# Nanobody design against a pyridoxamine 5'-phosphate oxidase putative domain

The starting design is a 116-residue nanobody (VHH) that lies along a helix of its target, a pyridoxamine 5'-phosphate oxidase putative domain-containing protein from Gammaproteobacteria. All structures and outcomes here are computed, with binding predicted from a model's rating of the interface.

Target sequence: MSEMLSIDRLRAESARFGTSPYLLTQGNDGRPHAVAVSIEWQGDRILTRTGTRSVANADARPLLSLLWPPIEAGGYSLIVDGDGCVIGSGADARISVTPTRGVLHRPDTSAASAARGCGSDCIPLLS

Starting nanobody: EVQLVESGGGQVETGGSLRLSCQASGSISGIRFMAWFRQRPGKEREFVATIEIDSDSTTYGSSVKGRFTISRDNAKSTVYLQMNSLKPEDTAVYYCYADRLKDFSWGQGTQVTVSS

Co-folded model of the target and the binder:
């Protein structure tokens, strides 16, 4: 198999981490807004339903992130950046996130990492 | 690189059972988890089940939880998917997946057809 970044690899990792990440949006004041959500994949998009603040943020500022904490202590977090689009209205509103970048990330405190001036261990999944 | 070969697919009646196998070979050292995905006709590939290699911890997709069981045989580098109480909507090509953090592999897939 060719060594290519793909949405399928991101989907595989997302499945392993589960369906309850945090959705990160940005309000008018520039402060990140973070809420726990439930997600589902629909094709190559990630759908989630959330409160009115996150919906308003996504509508105004569509660049979003999803964050899954490590499954176990010391493990990687899964971070997905994407473009949000609000679908529907009122209580039925959902945010559809089209992933544009995915990465596994953890702090890297090894002596080798410190010597290179790098404080993290990052594995790209989609870019 | 890891090579994955699925087997055990076939045709079965609604309510029946089927057991899929996926054998990993090649550079199998360092596999973190193996998984099953499926692609139903006209649909995108979807998650079915995972198993962590070190801990045997498992997770399942909501549509198969309680009906499917993922397991493995440590001695043979083989992962299984036991599928019980099969429904027509379980008709799909089932794919095995293995992840070693820095790379990953998919199998070629095996067809499962559930007739009414």
């Amino acid at each position: 198999m060719s060594e290519m970044l793909s949405i399928d690899r991101l989907r595989a990792e997302s499945a392993r981490f589960g369906t309850s990440p945090y959705l990160l949006t940005q309000g008018n004041d520039g402060r990140p807004h973070a809420v726990a959500v439930s997600i589902e994949w629909q094709g190559d998009r990630i759908l989630t339903r959330t409160g009115t603040r996150s919906v308003a943020n996504a509508d105004a500022r569509p660049l979003l992130s999803l964050l899954w904490p490590p499954i176990e202590a010391g493990g990687y977090s899964l971070i997905v950046d994407g473009d949000g689009c609000v679908i529907g209205s009122g209580a039925d509103a959902r945010i559809s996130v089209t992933p544009t970048r995915g990465v596994l990330h953890r702090p890297d405190t090894s002596a080798a990492s410190a010597a290179r001036g790098c404080g993290s261990d990052c594995i790209p999944l989609l870019s | 690189e890891v090579q994955l070969v699925e087997s055990g697919g076939g045709q079965v009646e609604t309510g029946g059972s089927l057991r899929l196998s996926c054998q990993a070979s090649g550079s199998i050292s360092g596999i973190r988890f193996m998984a099953w995905f499926r692609q139903r006709p006209g649909k995108e590939r979807e998650f079915v089940a995972t198993i962590e290699i070190d801990s045997d911890s498992t997770t399942y997709g909501s549509s198969v939880k309680g009906r499917f069981t993922i397991s493995r045989d440590n001695a043979k580098s083989t992962v299984y998917l036991q599928m019980n109480s099969l429904k027509p909507e379980d008709t799909a090509v089932y794919y095995c997946y293995a992840d070693r953090l820095k790379d990953f592999s998919w199998g070629q897939g095996t067809q499962v057809t559930v007739s009414s």

Numbering is sequential along each chain and follows no antibody scheme. The target helix presents Asp8, Arg9, Arg11, Ala12, Glu13, Ala15 and Arg16. The binder forms salt bridges from Arg32 (CDR1) to Glu13, Glu52 (CDR2) to Arg16, and Asp99 (CDR3) to Arg9. Its Phe33, Phe37, Phe47, Tyr97, Phe104 and Trp106 rest against the helix, while Leu101 reaches target Tyr76 and Ile123.

Each round makes replacements in the current lead, initially the starting design, and is compared with it.

## Round 1: F33H

F33H is predicted to bind worse and is dropped. Binder Phe33 lies against target Glu13 and Arg16, whereas the histidine variant cannot be placed reliably. A smaller, more polar ring may cover the aliphatic parts of those side chains less well.

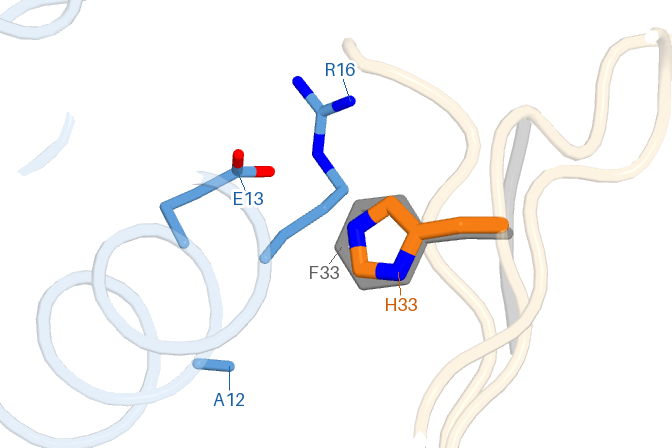
F33H near target Ala12, Glu13 and Arg16, with the old side chain gray, the new one orange and target residues blue. The close-ups each come from a single predicted structure, whose polar contacts are dashed; only those that persist from model to model count as bonds in the text.

## Round 2: Y97W + S105Y

Y97W + S105Y underperforms in silico, leaving the lead unchanged. In CDR3, Tyr97 touches target Ala12 and Ser105 has no lasting partner. Both replacements add bulk, so crowding is possible, but the variant's pose is too uncertain to show it.

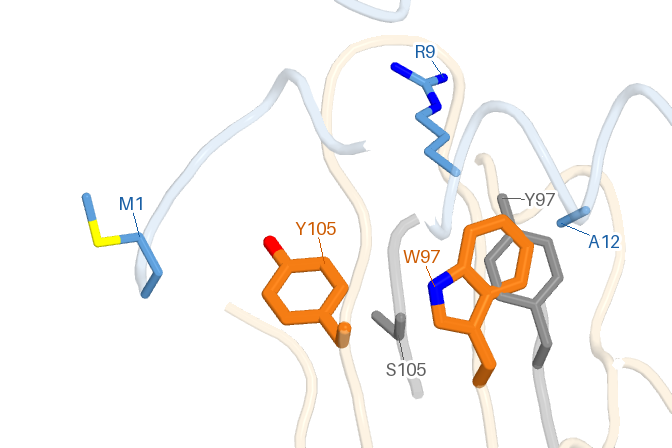
Y97W + S105Y with target Met1, Arg9 and Ala12.

## Round 3: Y97F + L101A

The predicted effect of Y97F + L101A is strongly negative. The pair is discarded, and no dependable pose emerges. Phenylalanine keeps the ring that meets target Ala12 but lacks the hydroxyl. Alanine removes most of a leucine that contacts target Tyr76 and Ile123 and whose backbone hydrogen-bonds to Arg9. Lost hydrophobic contact is a plausible cause, though the two replacements cannot be separated.

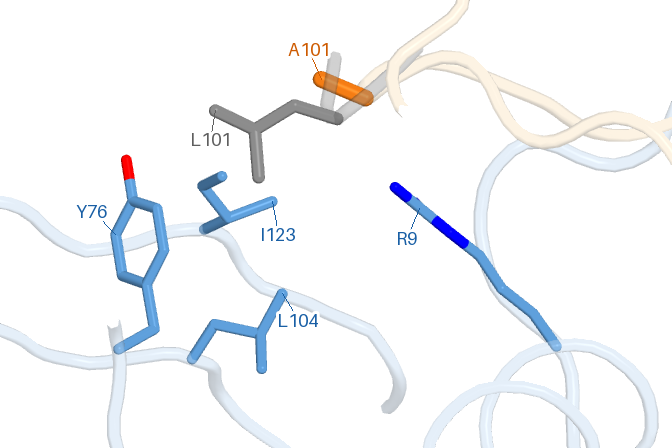
L101A with target Arg9, Tyr76, Leu104 and Ile123.

## Round 4: D99G + F104V

D99G + F104V is about level by the score, so the lead stays. Glycine gives up the salt bridge to target Arg9, and binder Leu101 loses touch with Ile123. Valine keeps the phenylalanine's contact with Arg9 and adds one with target Glu3, including a hydrogen bond between backbones. Losses and gains may cancel.

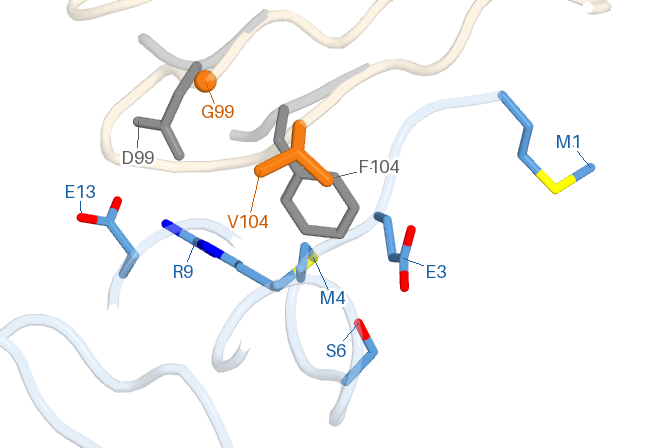
D99G + F104V with target Met1, Glu3, Met4, Ser6, Arg9 and Glu13.

## Round 5: D99V + K102R

D99V + K102R is computed to be unfavorable and is not kept. Valine touches target Arg9 but cannot pair with its charge. Binder Lys102 only grazes Arg9 and Ile123, while the arginine forms a salt bridge with target Asp121, close to the like-charged Arg116. Framework contacts with target Arg11 and Gly43 also disappear. The new salt bridge apparently does not cover these costs.

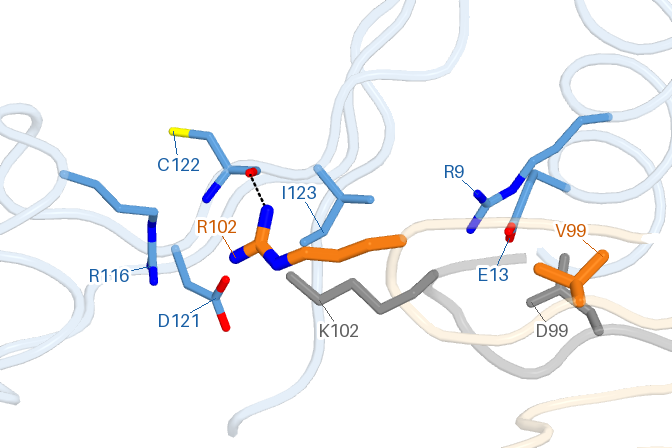
D99V + K102R with target Arg9, Glu13, Arg116, Asp121, Cys122 and Ile123.

## Round 6: E52D + K102R

E52D + K102R is predicted to bind better and becomes the current lead. The shorter Asp52 retains the salt bridge to target Arg16, and binder Thr50 now meets that arginine too, although Phe37 leaves target Arg11. Arg102 pairs with Asp121 and lies against Ile123 on a target strand, this time with binder Asp99 intact. Arginine's broad charged group suits such a contact, but either replacement could account for the gain.

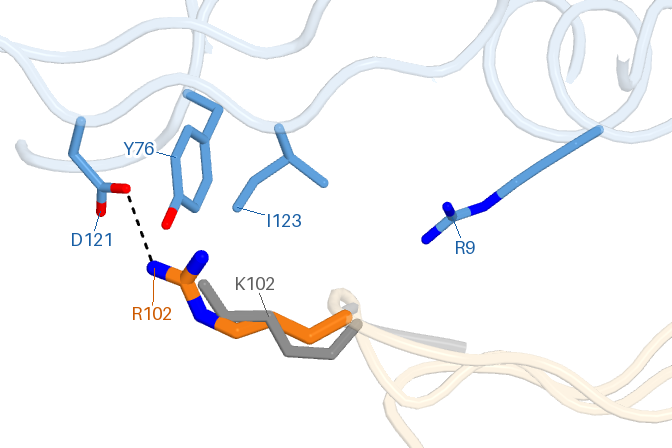
K102R with target Arg9, Tyr76, Asp121 and Ile123.

## Round 7: D56G + S57R

D56G + S57R outperforms in silico and is carried forward. Neither original CDR2 residue contacts the target consistently, nor does Gly56. Arg57 is long enough to hydrogen-bond to the backbone of target Arg16 and touch Ile71, and binder Thr59 gains contact with Arg16. The added reach may explain the result, though glycine could also help by freeing the loop.

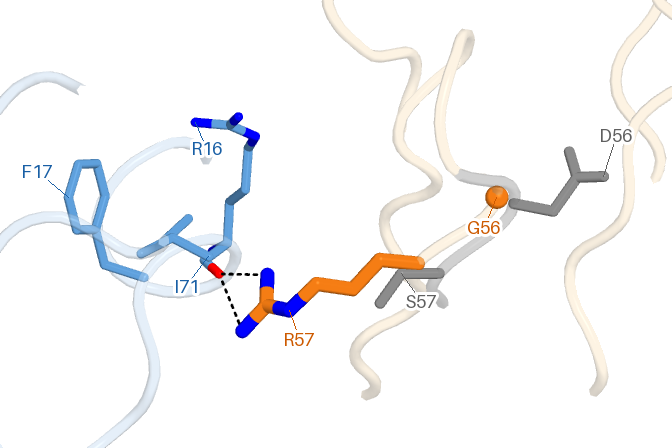
D56G + S57R with target Arg16, Phe17 and Ile71.

## Round 8: F33L + Y97G

F33L + Y97G is far inferior by the score and is set aside. In the current lead, Phe33 spans target Ala12, Glu13 and Arg16, and Tyr97 leans on Arg9. Leucine misses Glu13, and glycine makes no stable contact. Binder Arg57 and Thr59 also lose their hold on Ile71 and Arg16, respectively. Removing both rings probably leaves the helix poorly covered.

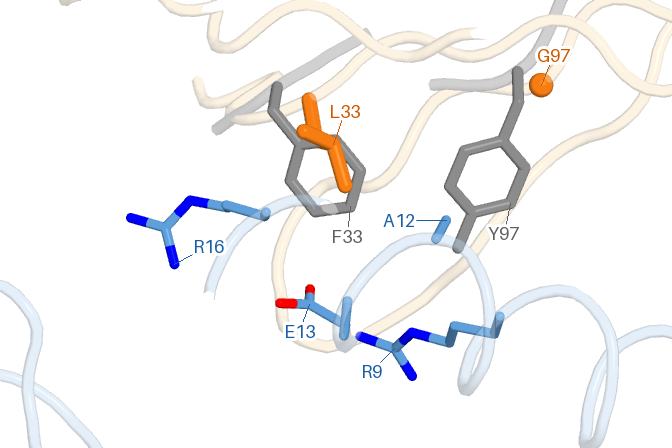
F33L + Y97G with target Arg9, Ala12, Glu13 and Arg16.

## Round 9: D99F + R102M

D99F + R102M is predicted to bind much worse, and the lead stands. Hydrophobic residues replace the partners of target Arg9 and Asp121, and the model finds no trustworthy arrangement. Losing both CDR3 salt bridges is a likely explanation.

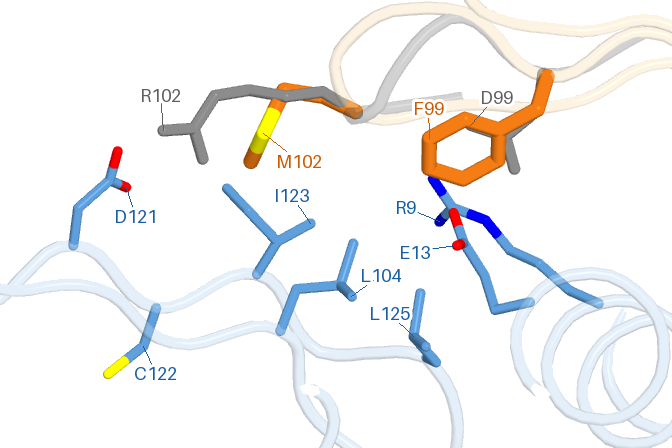
D99F + R102M, laid onto the earlier design's pose, with target Arg9, Glu13, Leu104, Asp121, Cys122, Ile123 and Leu125.

## Round 10: D99R

D99R is computed to be highly unfavorable and is rejected. Binder Asp99 pairs with target Arg9 while sitting near the like-charged Glu13. Arginine could in principle pair with Glu13, but the pose becomes uncertain. Its bulk and a positive charge beside Arg9 probably outweigh that opportunity.

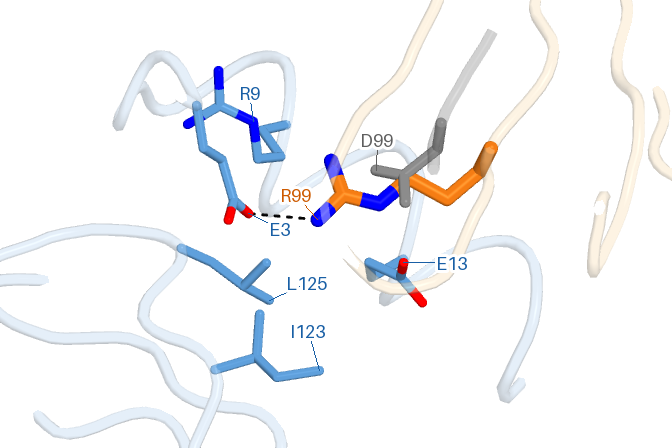
D99R with target Glu3, Arg9, Glu13, Ile123 and Leu125.

## Round 11: D52S + D99S

For D52S + D99S the predicted effect is negative, and both aspartates stay. Salt bridges to target Arg16 and Arg9 give way to hydrogen bonds from Ser52 to Arg16 and Ser99 to Glu13. Binder Arg100 gains a backbone hydrogen bond to Arg9, but Phe37 and Arg45 lose target Asp8. Neutral hydrogen bonds seem a weak substitute for these charge pairs.

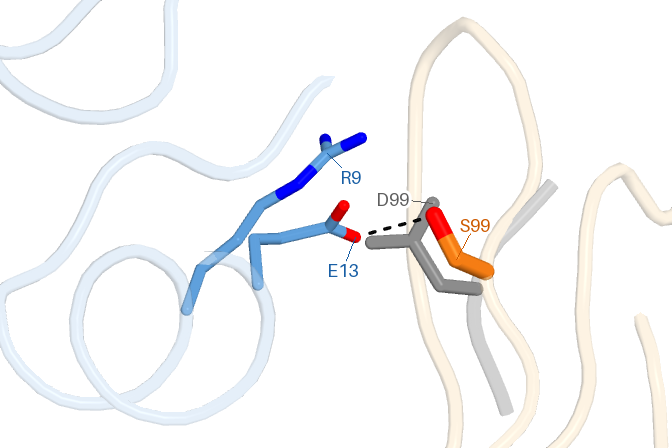
D99S with target Arg9 and Glu13.

## Round 12: F104V

F104V is superior by the score and becomes the current lead. Phenylalanine contacts target Leu5 and Arg9, whereas valine keeps Arg9 and meets Glu3 and Met4. Binder Arg45 gains a backbone hydrogen bond to Arg11, while Thr59 loses Arg16 and Tyr97 loses Arg9. A compact side chain may fit the target's N-terminal loop better. This suggests that D99G masked a benefit in round 4, although the lead was different then.

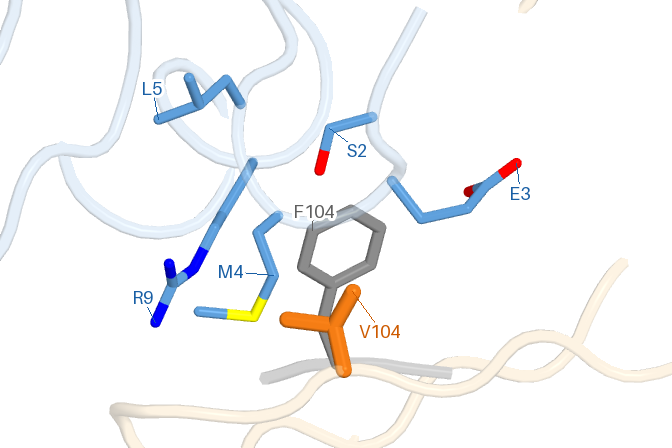
F104V with target Ser2, Glu3, Met4, Leu5 and Arg9.

## Round 13: R32E + F33L

R32E + F33L underperforms badly in silico and is not adopted. Binder Arg32 pairs with target Glu13 despite the nearby Arg9 and Arg16. Glutamate might suit those arginines, yet it engages nothing steadily, and Leu33 misses Ala12. CDR2 shifts, with Thr50 moving from target Arg16 to Ala15 and Thr59 hydrogen-bonding to the Ala15 backbone. The lost salt bridge, the lost ring or both may be responsible.

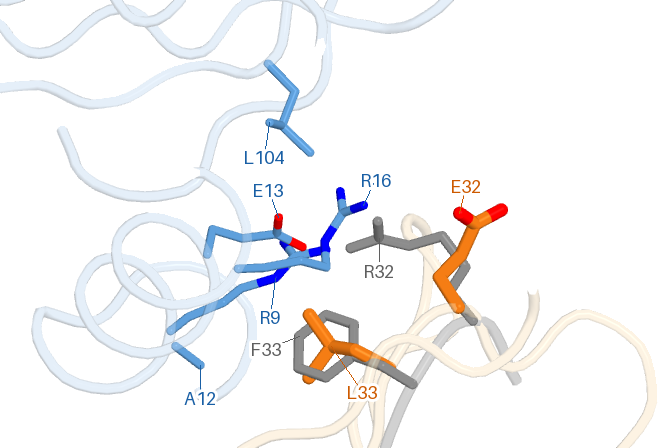
R32E + F33L with target Arg9, Ala12, Glu13, Arg16 and Leu104.

## Round 14: D52Y + R102K

Predicted binding is much worse with D52Y + R102K, so the lead is retained. Tyrosine puts a bulky neutral ring where aspartate pairs with target Arg16. Lysine keeps its charge, but did not pair with target Asp121 in the starting design. Without a reliable pose, their shares of the loss are unknown.

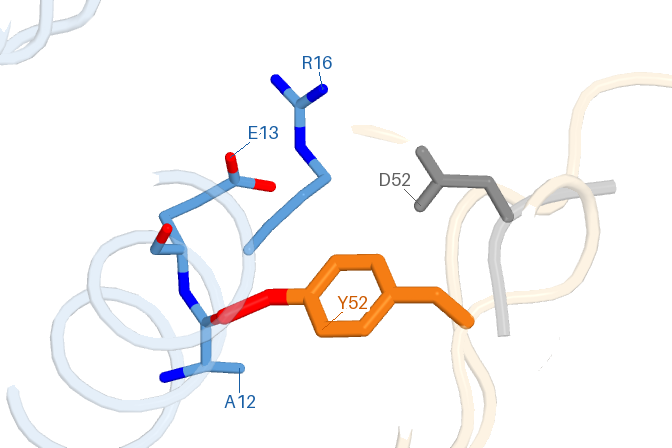
D52Y with target Ala12, Glu13 and Arg16.

## Round 15: D103S

D103S is computed to be roughly neutral and is not carried forward. Both side chains merely brush target Met4, so charge at this CDR3 position seems to matter little.

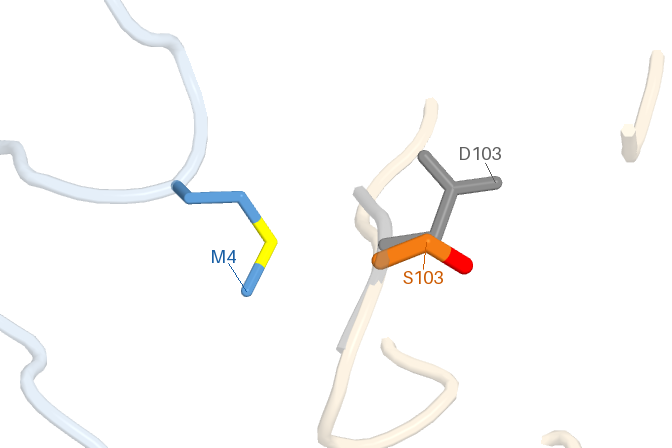
D103S with target Met4.

## The final design

The best design is the round 12 lead, carrying E52D + D56G + S57R + R102's parent replacement K102R + F104V. It is predicted to bind far better than the start, with a confidently modelled interface.

Final nanobody: EVQLVESGGGQVETGGSLRLSCQASGSISGIRFMAWFRQRPGKEREFVATIDIDSGRTTYGSSVKGRFTISRDNAKSTVYLQMNSLKPEDTAVYYCYADRLRDVSWGQGTQVTVSS

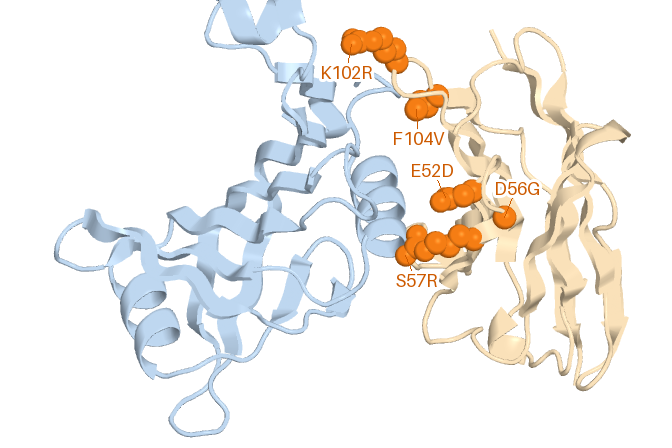
The final complex, with the target pale blue, the binder pale orange and side chains that differ from the start as orange spheres.

## What this target wants from a binder

The predictions favor matching the charges along the target helix: binder Asp99 for Arg9, Asp52 for Arg16, Arg32 for Glu13 and Arg45 for Asp8. They also favor covering it with aromatic rings, with Phe33 across Ala12, Glu13 and Arg16, supported by framework Phe37, Phe47 and Trp106.

Around the helix, the best design uses long arginines at binder positions 57 and 102 to reach target Ile71 and Asp121, and hydrophobic Leu101 against Tyr76 and Ile123. Position 104 does better with compact valine than with phenylalanine, while position 103 tolerates serine.

The predictions argue against histidine at position 33 and arginine at position 99. On evidence from paired replacements, they also discourage neutralizing positions 52 or 99, reversing the charge at 32, shrinking 33 or 101, and replacing Tyr97.